Shaping a nanobody interface against a DUF6894 protein

The site considered here, on a DUF6894 domain-containing protein from the Rhizobium/Agrobacterium group, poses a mixed chemical problem. Nonpolar side chains from helices and strands lie beside loops rich in aspartate and glutamate. A binder must cover the former while offering partners to any carboxylates that it removes from water. All structures and outcomes described below are computed, with each effect judged at a predicted interface rather than measured.

The target sequence is: MPRYYFHVRDAEGLSVDFEGADFASDERACDEAKQAAKEMLAERILRDELLDGTMFEVFKSAGVLVAKIPLMSVMRFKLSISQRFDGRE

The starting nanobody is: EVQLLESGGGLVQPGGSLRLSCAASGFSFRFYASSWVRQAPGKGPEWVSGISGIFGSTYYADSVKGRFTISRDNSKNTLYLQMNSLRAEDTAVYYCAKVVIDDETGLLKEYRGQGTLVTVSS

The predicted pose of the binder on its target:
Amino acid sequence: MPRYYFHVRDAEGLSVDFEGADFASDERACDEAKQAAKEMLAERILRDELLDGTMFEVFKSAGVLVAKIPLMSVMRFKLSISQRFDGRE
Amino acid sequence: EVQLLESGGGLVQPGGSLRLSCAASGFSFRFYASSWVRQAPGKGPEWVSGISGIFGSTYYADSVKGRFTISRDNSKNTLYLQMNSLRAEDTAVYYCAKVVIDDETGLLKEYRGQGTLVTVSS
Repeated sequence: MPRYYFHVRDAEGLSVDFEGADFASDERACDEAKQAAKEMLAERILRDELLDGTMFEVFKSAGVLVAKIPLMSVMRFKLSISQRFDGRE
Repeated sequence: EVQLLESGGGLVQPGGSLRLSCAASGFSFRFYASSWVRQAPGKGPEWVSGISGIFGSTYYADSVKGRFTISRDNSKNTLYLQMNSLRAEDTAVYYCAKVVIDDETGLLKEYRGQGTLVTVSS
């Protein structure tokens, strides 16, 4: 199985994953990285920490970029009319 | 934003043990590579031990391998260094560090705390 590396990029630079892990495909590696991003996002929310442009960068062996996954990209949300601020309903 | 606070240093006899702690804010040890670095009086900094981010593998300098153990408690966002079989040459100020590669220079960049002094003396 190919080896994938989950680096973390933030405003200070790139925190390198020297270890990596084996996954059967790019899709499986990206699914795992999206799960890690959800976990980091949840921790920051629970700790009342600033959300910034932090992202996971998924690489294959030989430095091949597979995906960039910003923390905010793993959120699911829906905006609706009930979010109107002035009560014009 | 990033803040690191080391503690647990002190005076111990050769052969003794000590556990250092590092509390962090502004980032999570669970996802970020981190390390312990020490600086003996009159010497440059020396990398001691590291732990990778999400996968959590541990690494040690040859001089401490088998005697020191790096670990972390992700629920407390705290990094530890258990130091056993301490020797006089382990005397140093110990720092924990968040280590990144600076995008502009391509070089390592460390964010470290104020350190905690470990003195190993008879």

Residues are numbered sequentially along each chain, without an antibody numbering scheme. Each candidate is made from, and compared with, the parent sequence, meaning the best design up to that point.

Changing binder tyrosine 32 to leucine and lysine 98 to tyrosine is predicted to weaken binding greatly. In the parent sequence, Tyr32 of CDR1 rests against target Val8, Asp10 and Ser15 and hydrogen bonds to Asp10, while Lys98 of CDR3 forms salt bridges with target Asp10 and Glu12. The candidate cannot be placed reliably on the target. Removing both partners of Asp10 is a plausible cause, although the two changes cannot be weighed separately.

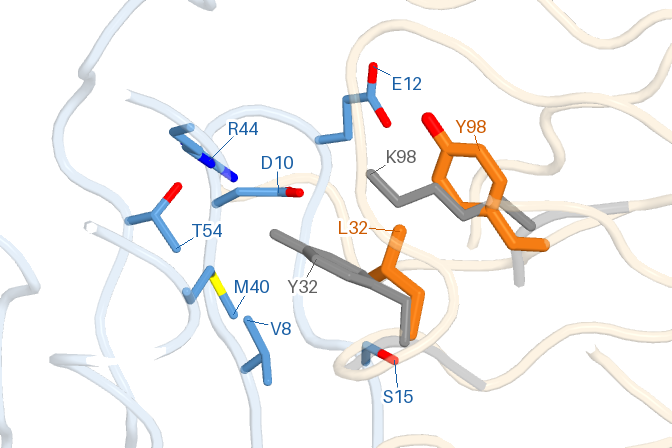
Tyrosine 32 to leucine and lysine 98 to tyrosine are laid onto the parent pose near target Asp10, Glu12 and Ser15, with old side chains gray, new ones orange and target residues blue. Dashes in these pictures mark polar contacts in a single prediction; the description keeps to bonds found in a majority of the models.

Against the target, the candidate changing tyrosine 32 to glutamine and isoleucine 101 to tryptophan is expected to perform worse than the parent sequence. Ile101 of CDR3 ordinarily pairs its backbone with target Leu14 and lays its side chain on target Val16. Glutamine can still hydrogen bond but lacks the broad face of a ring, and tryptophan adds considerable bulk. With no dependable model of the complex, either could be responsible.

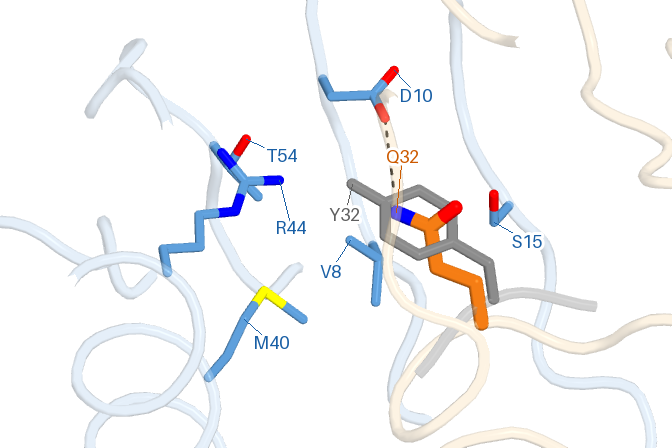
Tyrosine 32 to glutamine is shown with target Val8, Asp10, Ser15 and Met40.

The computed effect of changing phenylalanine 31 to valine and tyrosine 32 to valine is a large reduction in binding. Phe31 of CDR1 sits against the target's helical Ala36, Glu39 and Met40 and its strand residue Phe56. No convincing bound arrangement emerges for the candidate, perhaps because two short, branched side chains cannot fill the space occupied by adjacent aromatic rings.

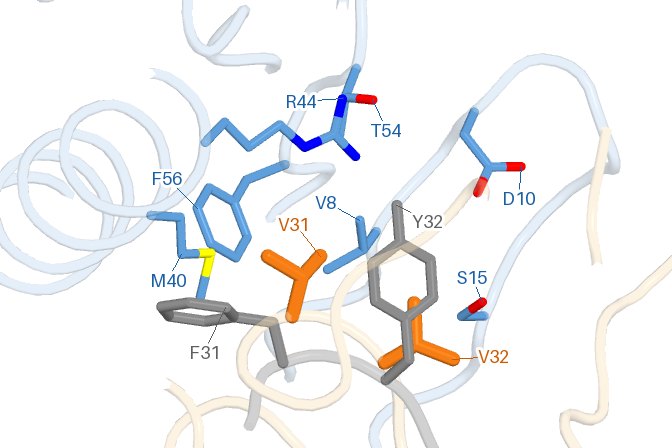
Phenylalanine 31 to valine and tyrosine 32 to valine are shown with target Val8, Asp10, Met40 and Phe56.

Changing phenylalanine 31 to methionine alone greatly weakens predicted binding. The contacts with the target helix and Phe56 give way to an uncertain placement of the whole nanobody. Since methionine is also sizeable and nonpolar, hydrophobicity seems insufficient here, and the flat, rigid shape of the ring probably matters.

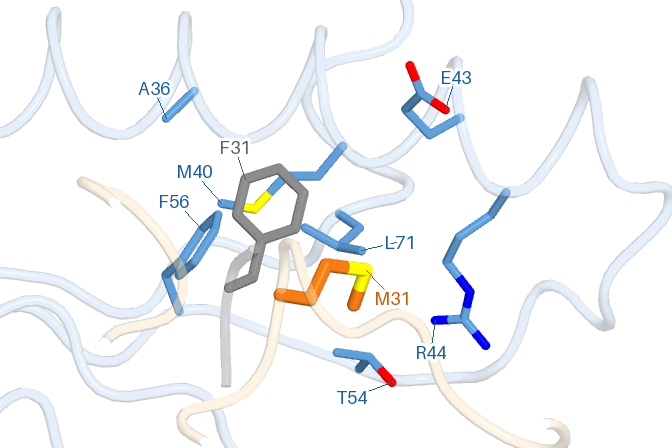
Phenylalanine 31 to methionine appears among target Ala36, Met40, Glu43 and Phe56.

The candidate changing isoleucine 101 to phenylalanine is predicted to bind on par with the parent sequence and is not carried forward. The backbone hydrogen bond to target Leu14 survives, but the side chain leaves target Val16. Binder Val100 also loses contact with target Leu14, and binder Ser57 its hydrogen bond to target Glu19. This tolerance suggests that position 101 contributes largely through its main chain.

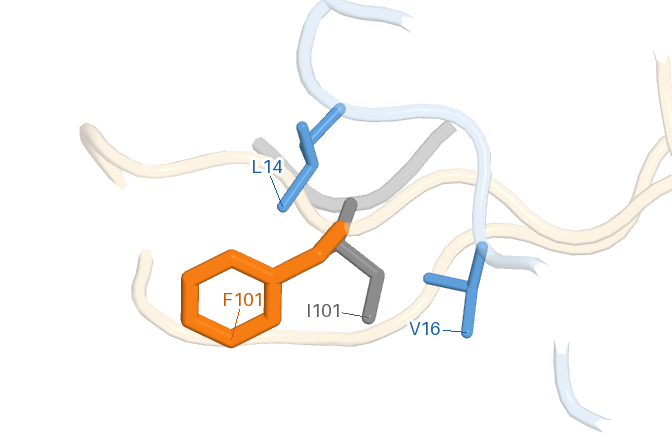
Isoleucine 101 to phenylalanine is shown beside target Leu14 and Val16.

The modelled effect of changing valine 99 to glutamine and aspartate 102 to lysine, both in CDR3, is an improvement in binding, and this candidate becomes the parent sequence. Val99 only grazes target Ser15, whereas Gln99 pairs its backbone with target Val16 and lies against Phe18. Asp102 has no consistent partner, whereas Lys102 forms a salt bridge with target Glu12 and a hydrogen bond to its backbone. Both the added backbone pairing and a positive charge beside an acidic loop could help, and neither is isolated.

Elsewhere, binder Tyr59 and Lys98 gain hydrogen bonds to the target's Gly20 backbone and Ser15, respectively. Binder Phe55 trades contact with target Gly20 for Glu32, and binder Ser28 and Ser57 lose their hydrogen bonds to target Glu43 and Glu19.

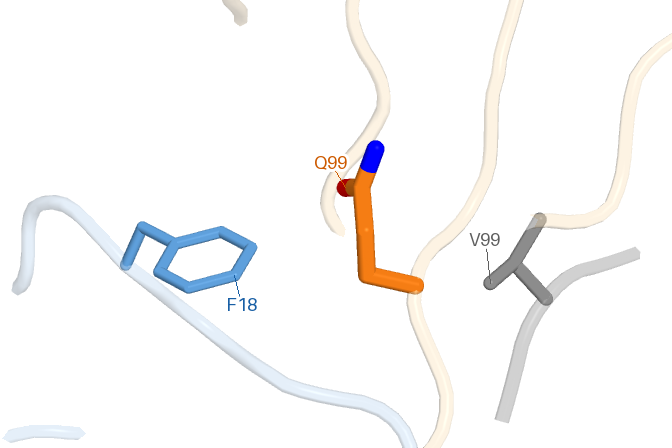
Valine 99 to glutamine is shown with target Phe18.

Changing phenylalanine 31 to lysine and isoleucine 101 to tyrosine is predicted to weaken binding severely. In the parent sequence, Phe31 touches target Glu39, Met40 and Phe56, and Ile101 engages target Leu14 and Val16, but the candidate's contacts cannot be assigned with confidence. The earlier single changes make position 31 the likelier cause, since lysine would bring a charge against nonpolar Met40 and Phe56. A contribution from the tyrosine is not excluded.

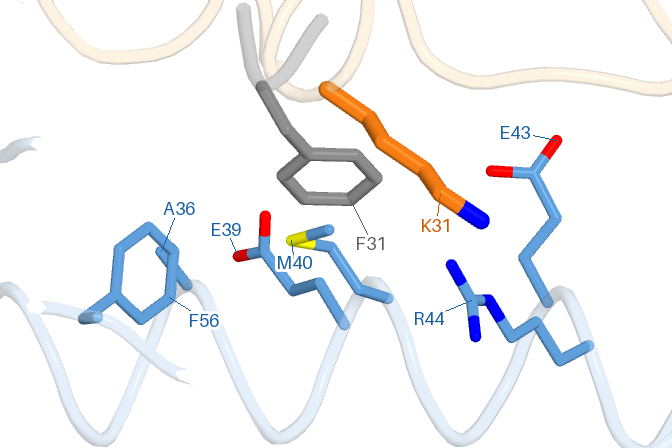
Phenylalanine 31 to lysine appears with target Glu39, Met40, Glu43 and Phe56.

With aspartate 103 changed to alanine, the nanobody is expected to perform about as well as the parent sequence, which is retained. This CDR3 position exchanges a salt bridge to target Arg9 for a main-chain hydrogen bond with target Glu12, while binder Lys102 loses its bond to the Glu12 backbone. Binder Tyr32 gives up its hydrogen bond to target Asp10 but reaches Met40, and binder Tyr59 reaches target Arg3. The gains and losses appear to cancel.

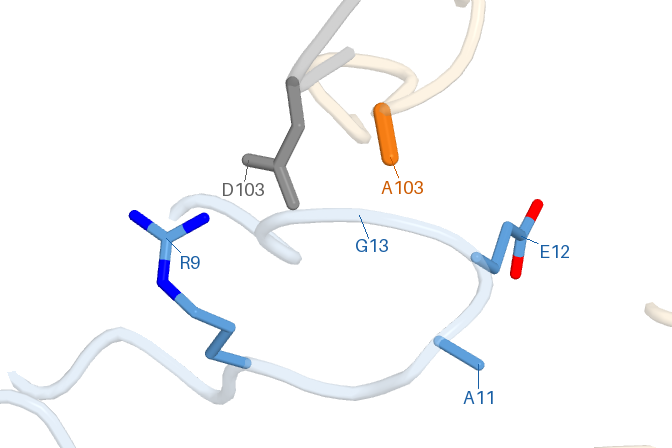
Aspartate 103 to alanine is shown with target Arg9, Ala11, Glu12 and Gly13.

The predicted effect of changing tyrosine 32 to arginine and valine 100 to alanine is a steep reduction in binding. In the parent sequence, Tyr32 contacts target Val8, Ser15 and Asp10, and Val100 of CDR3 covers target Gly13 and Ser15. The candidate has no well-defined position on the target. Although arginine could in principle pair with Asp10, it may replace the ring poorly against Val8, and alanine removes further nonpolar surface.

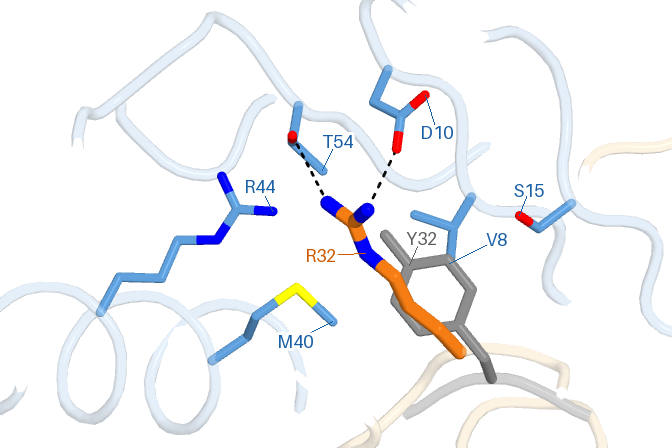
Tyrosine 32 to arginine appears near target Val8, Asp10, Ser15 and Arg44.

Changing tyrosine 32 to tryptophan on its own greatly weakens computed binding. The model offers no trustworthy counterpart to the tyrosine's contacts with target Val8, Asp10 and Ser15. Aromatic character is evidently not enough, and the larger indole may not fit a space that accommodates a single ring.

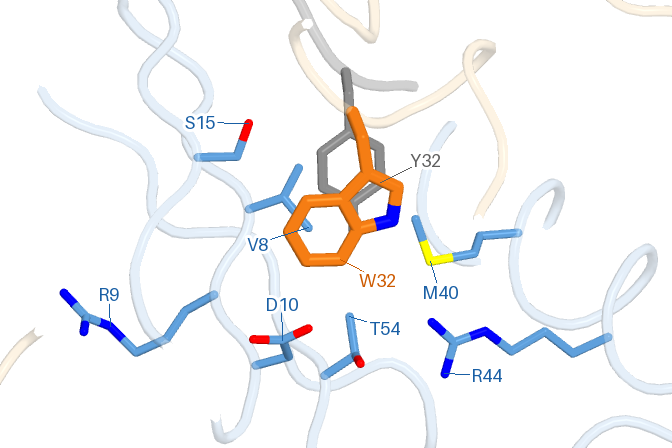
Tyrosine 32 to tryptophan is shown with target Val8, Asp10, Ser15 and Met40.

The candidate changing tyrosine 111 to arginine, in CDR3, is predicted to bind less well than the parent sequence. A hydrogen bond to target Glu12 becomes a salt bridge, and binder Ser28, Phe31 and Tyr32 add contacts with target Glu43, Ala36 and Asp10, respectively. However, the hydrogen bonds from binder Tyr59, Lys98 and Gln99 to target Gly20, Ser15 and Val16 disappear. The new charge pair seems not to repay these losses, which include the backbone pairing at position 99.

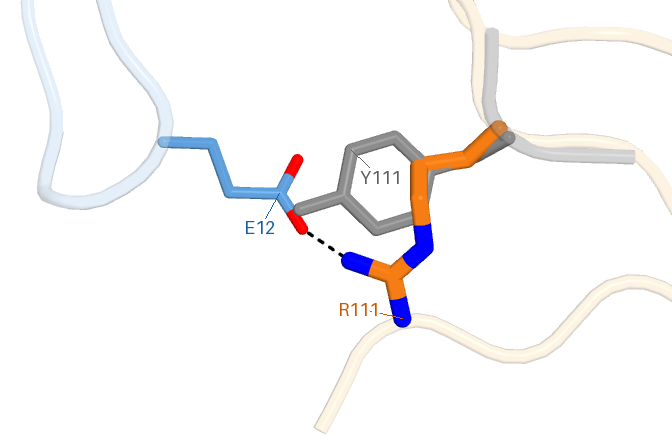
Tyrosine 111 to arginine is shown beside target Glu12, with the parent binder laid onto the new pose.

The expected effect on binding of changing arginine 30 to lysine is neutral, and arginine stays. The salt bridge from this CDR1 position moves from target Glu39 to Glu43, one helical turn away, and binder framework residue Val2 comes into contact with target Glu12. Either cation can apparently find a partner on this acidic face.

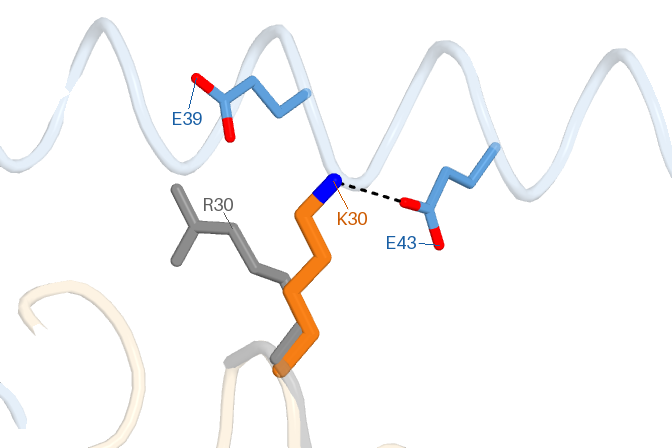
Arginine 30 to lysine appears with target Glu39 and Glu43.

Changing phenylalanine 55 to threonine, in CDR2, strengthens predicted binding and is carried forward. Phenylalanine contacts target Phe6, Ala21, Phe23 and Glu32, and threonine keeps all of these except Glu32, which binder Ile54 takes up. Binder Phe31 also reaches target Ala36, and binder Val2 reaches target Glu12. The smaller side chain may allow its neighbours to settle closer while still covering the nonpolar patch.

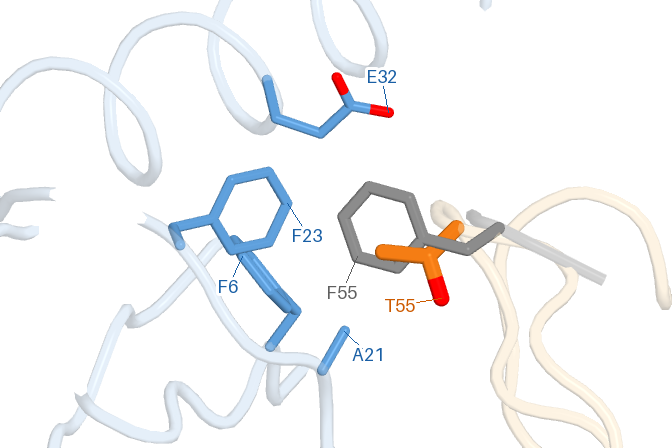
Phenylalanine 55 to threonine is shown with target Phe6, Ala21, Phe23 and Glu32.

Against the target, the candidate changing serine 34 to threonine and aspartate 103 to alanine is predicted to outperform the parent sequence, and it takes over that role. Ser34 of CDR1 has no lasting contact, and Thr34 only brushes target Glu19. Ala103 again replaces the salt bridge to target Arg9 with backbone pairing to Glu12. Binder framework residue Trp47 gains a hydrogen bond to target Glu19, while binder Tyr32 and Tyr59 settle against target Met40 and Gly20.

The losses are the hydrogen bonds from binder Tyr32 and Lys102 to target Asp10 and the Glu12 backbone, along with the contact between binder Val2 and Glu12. Because Ala103 alone is neutral in an earlier parent, the gain may come from Thr34, from the pair, or from their combination with Thr55.

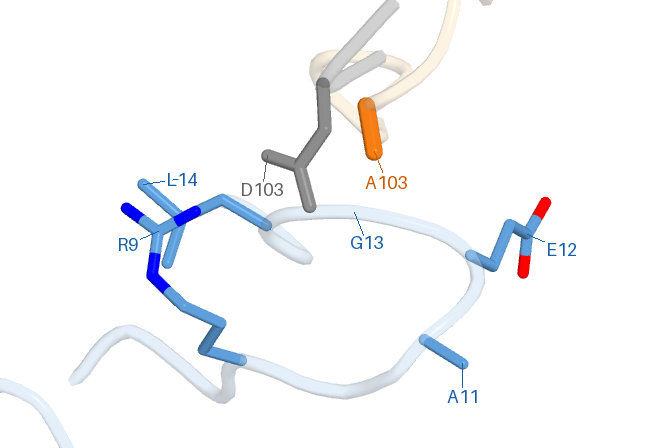
Aspartate 103 to alanine appears with target Arg9, Glu12, Gly13 and Leu14.

The computed effect on binding of changing binder alanine 33 to serine and serine 52 to threonine is neutral, so neither is kept. Ser33 of CDR1 retains the alanine's contact with target Asp17 and adds a hydrogen bond to it. In CDR2, Ser52 only skims target Asp17, Glu19 and Gly20, whereas Thr52 rests on Gly20. Binder Ile54 loses contact with the target's Ala33, which may offset these additions.

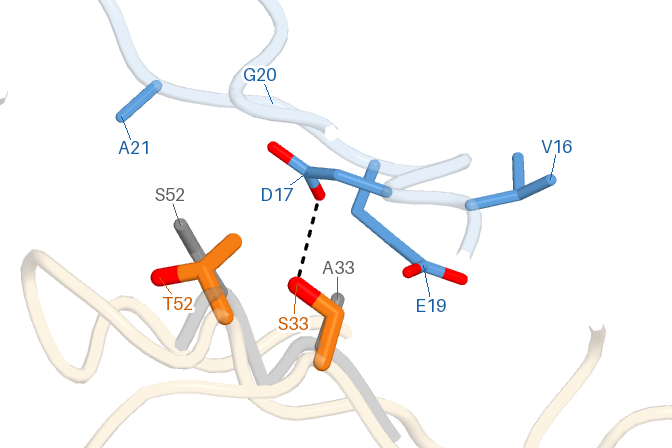
Serine 52 to threonine and alanine 33 to serine are shown with target Asp17, Glu19 and Gly20.

Changing binder alanine 33 to serine by itself leaves predicted binding essentially unchanged, and the parent sequence stands. The same hydrogen bond to target Asp17 appears, and the same contact between binder Ile54 and target Ala33 is lost, so that exchange does not require Thr52. A hydroxyl and a carboxylate must both shed water to pair, which may leave little net benefit.

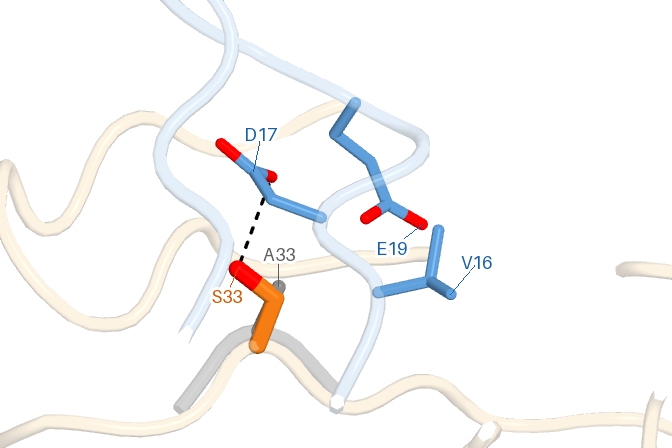
Alanine 33 to serine is shown with target Val16, Asp17 and Glu19.

The best design overall carries serine 34 to threonine, phenylalanine 55 to threonine, valine 99 to glutamine, aspartate 102 to lysine and aspartate 103 to alanine. It is predicted to bind far better than the starting nanobody, although its interface is modelled with only moderate confidence.

Its sequence is: EVQLLESGGGLVQPGGSLRLSCAASGFSFRFYATSWVRQAPGKGPEWVSGISGITGSTYYADSVKGRFTISRDNSKNTLYLQMNSLRAEDTAVYYCAKQVIKAETGLLKEYRGQGTLVTVSS

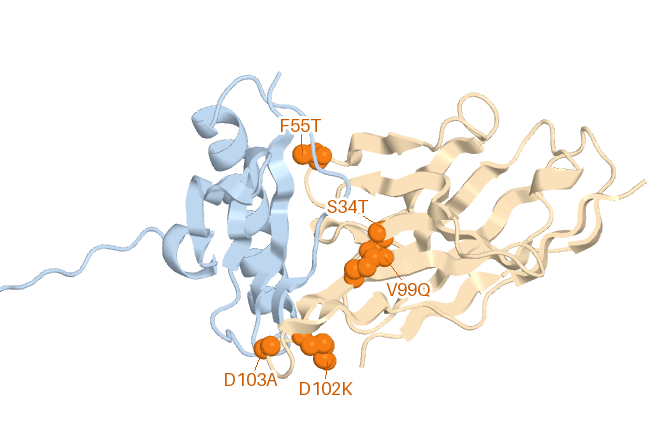
The whole final complex shows the target in pale blue and the binder in pale orange, with side chains that differ from the start as orange spheres.

The predictions favor a binder anchored by Phe31 and Tyr32, whose rings cover target Ala36, Met40 and Val8. Every candidate altering either one fares worse, including those with only methionine at 31 or tryptophan at 32. The tyrosine's fit seems more important than its hydrogen bond to target Asp10, which the best design lacks. In CDR2, the favored arrangement has nonpolar Ile54 against target Phe6 and Phe56, with compact threonine in place of phenylalanine at 55, while binder Trp47 and Tyr59 hydrogen bond to target Glu19 and Gly20.

In CDR3, the predictions favor backbone pairing from positions 99, 101 and 103 to target Val16, Leu14 and Glu12, with Gln99 and Lys102 taken together and Lys98 retained. Charge appears useful only where it fits, since arginine and lysine serve equally at binder position 30, but tyrosine is preferred to arginine at 111. The models argue against disturbing the CDR1 rings, and against assuming that an added salt bridge or hydrogen bond helps when it displaces contacts elsewhere.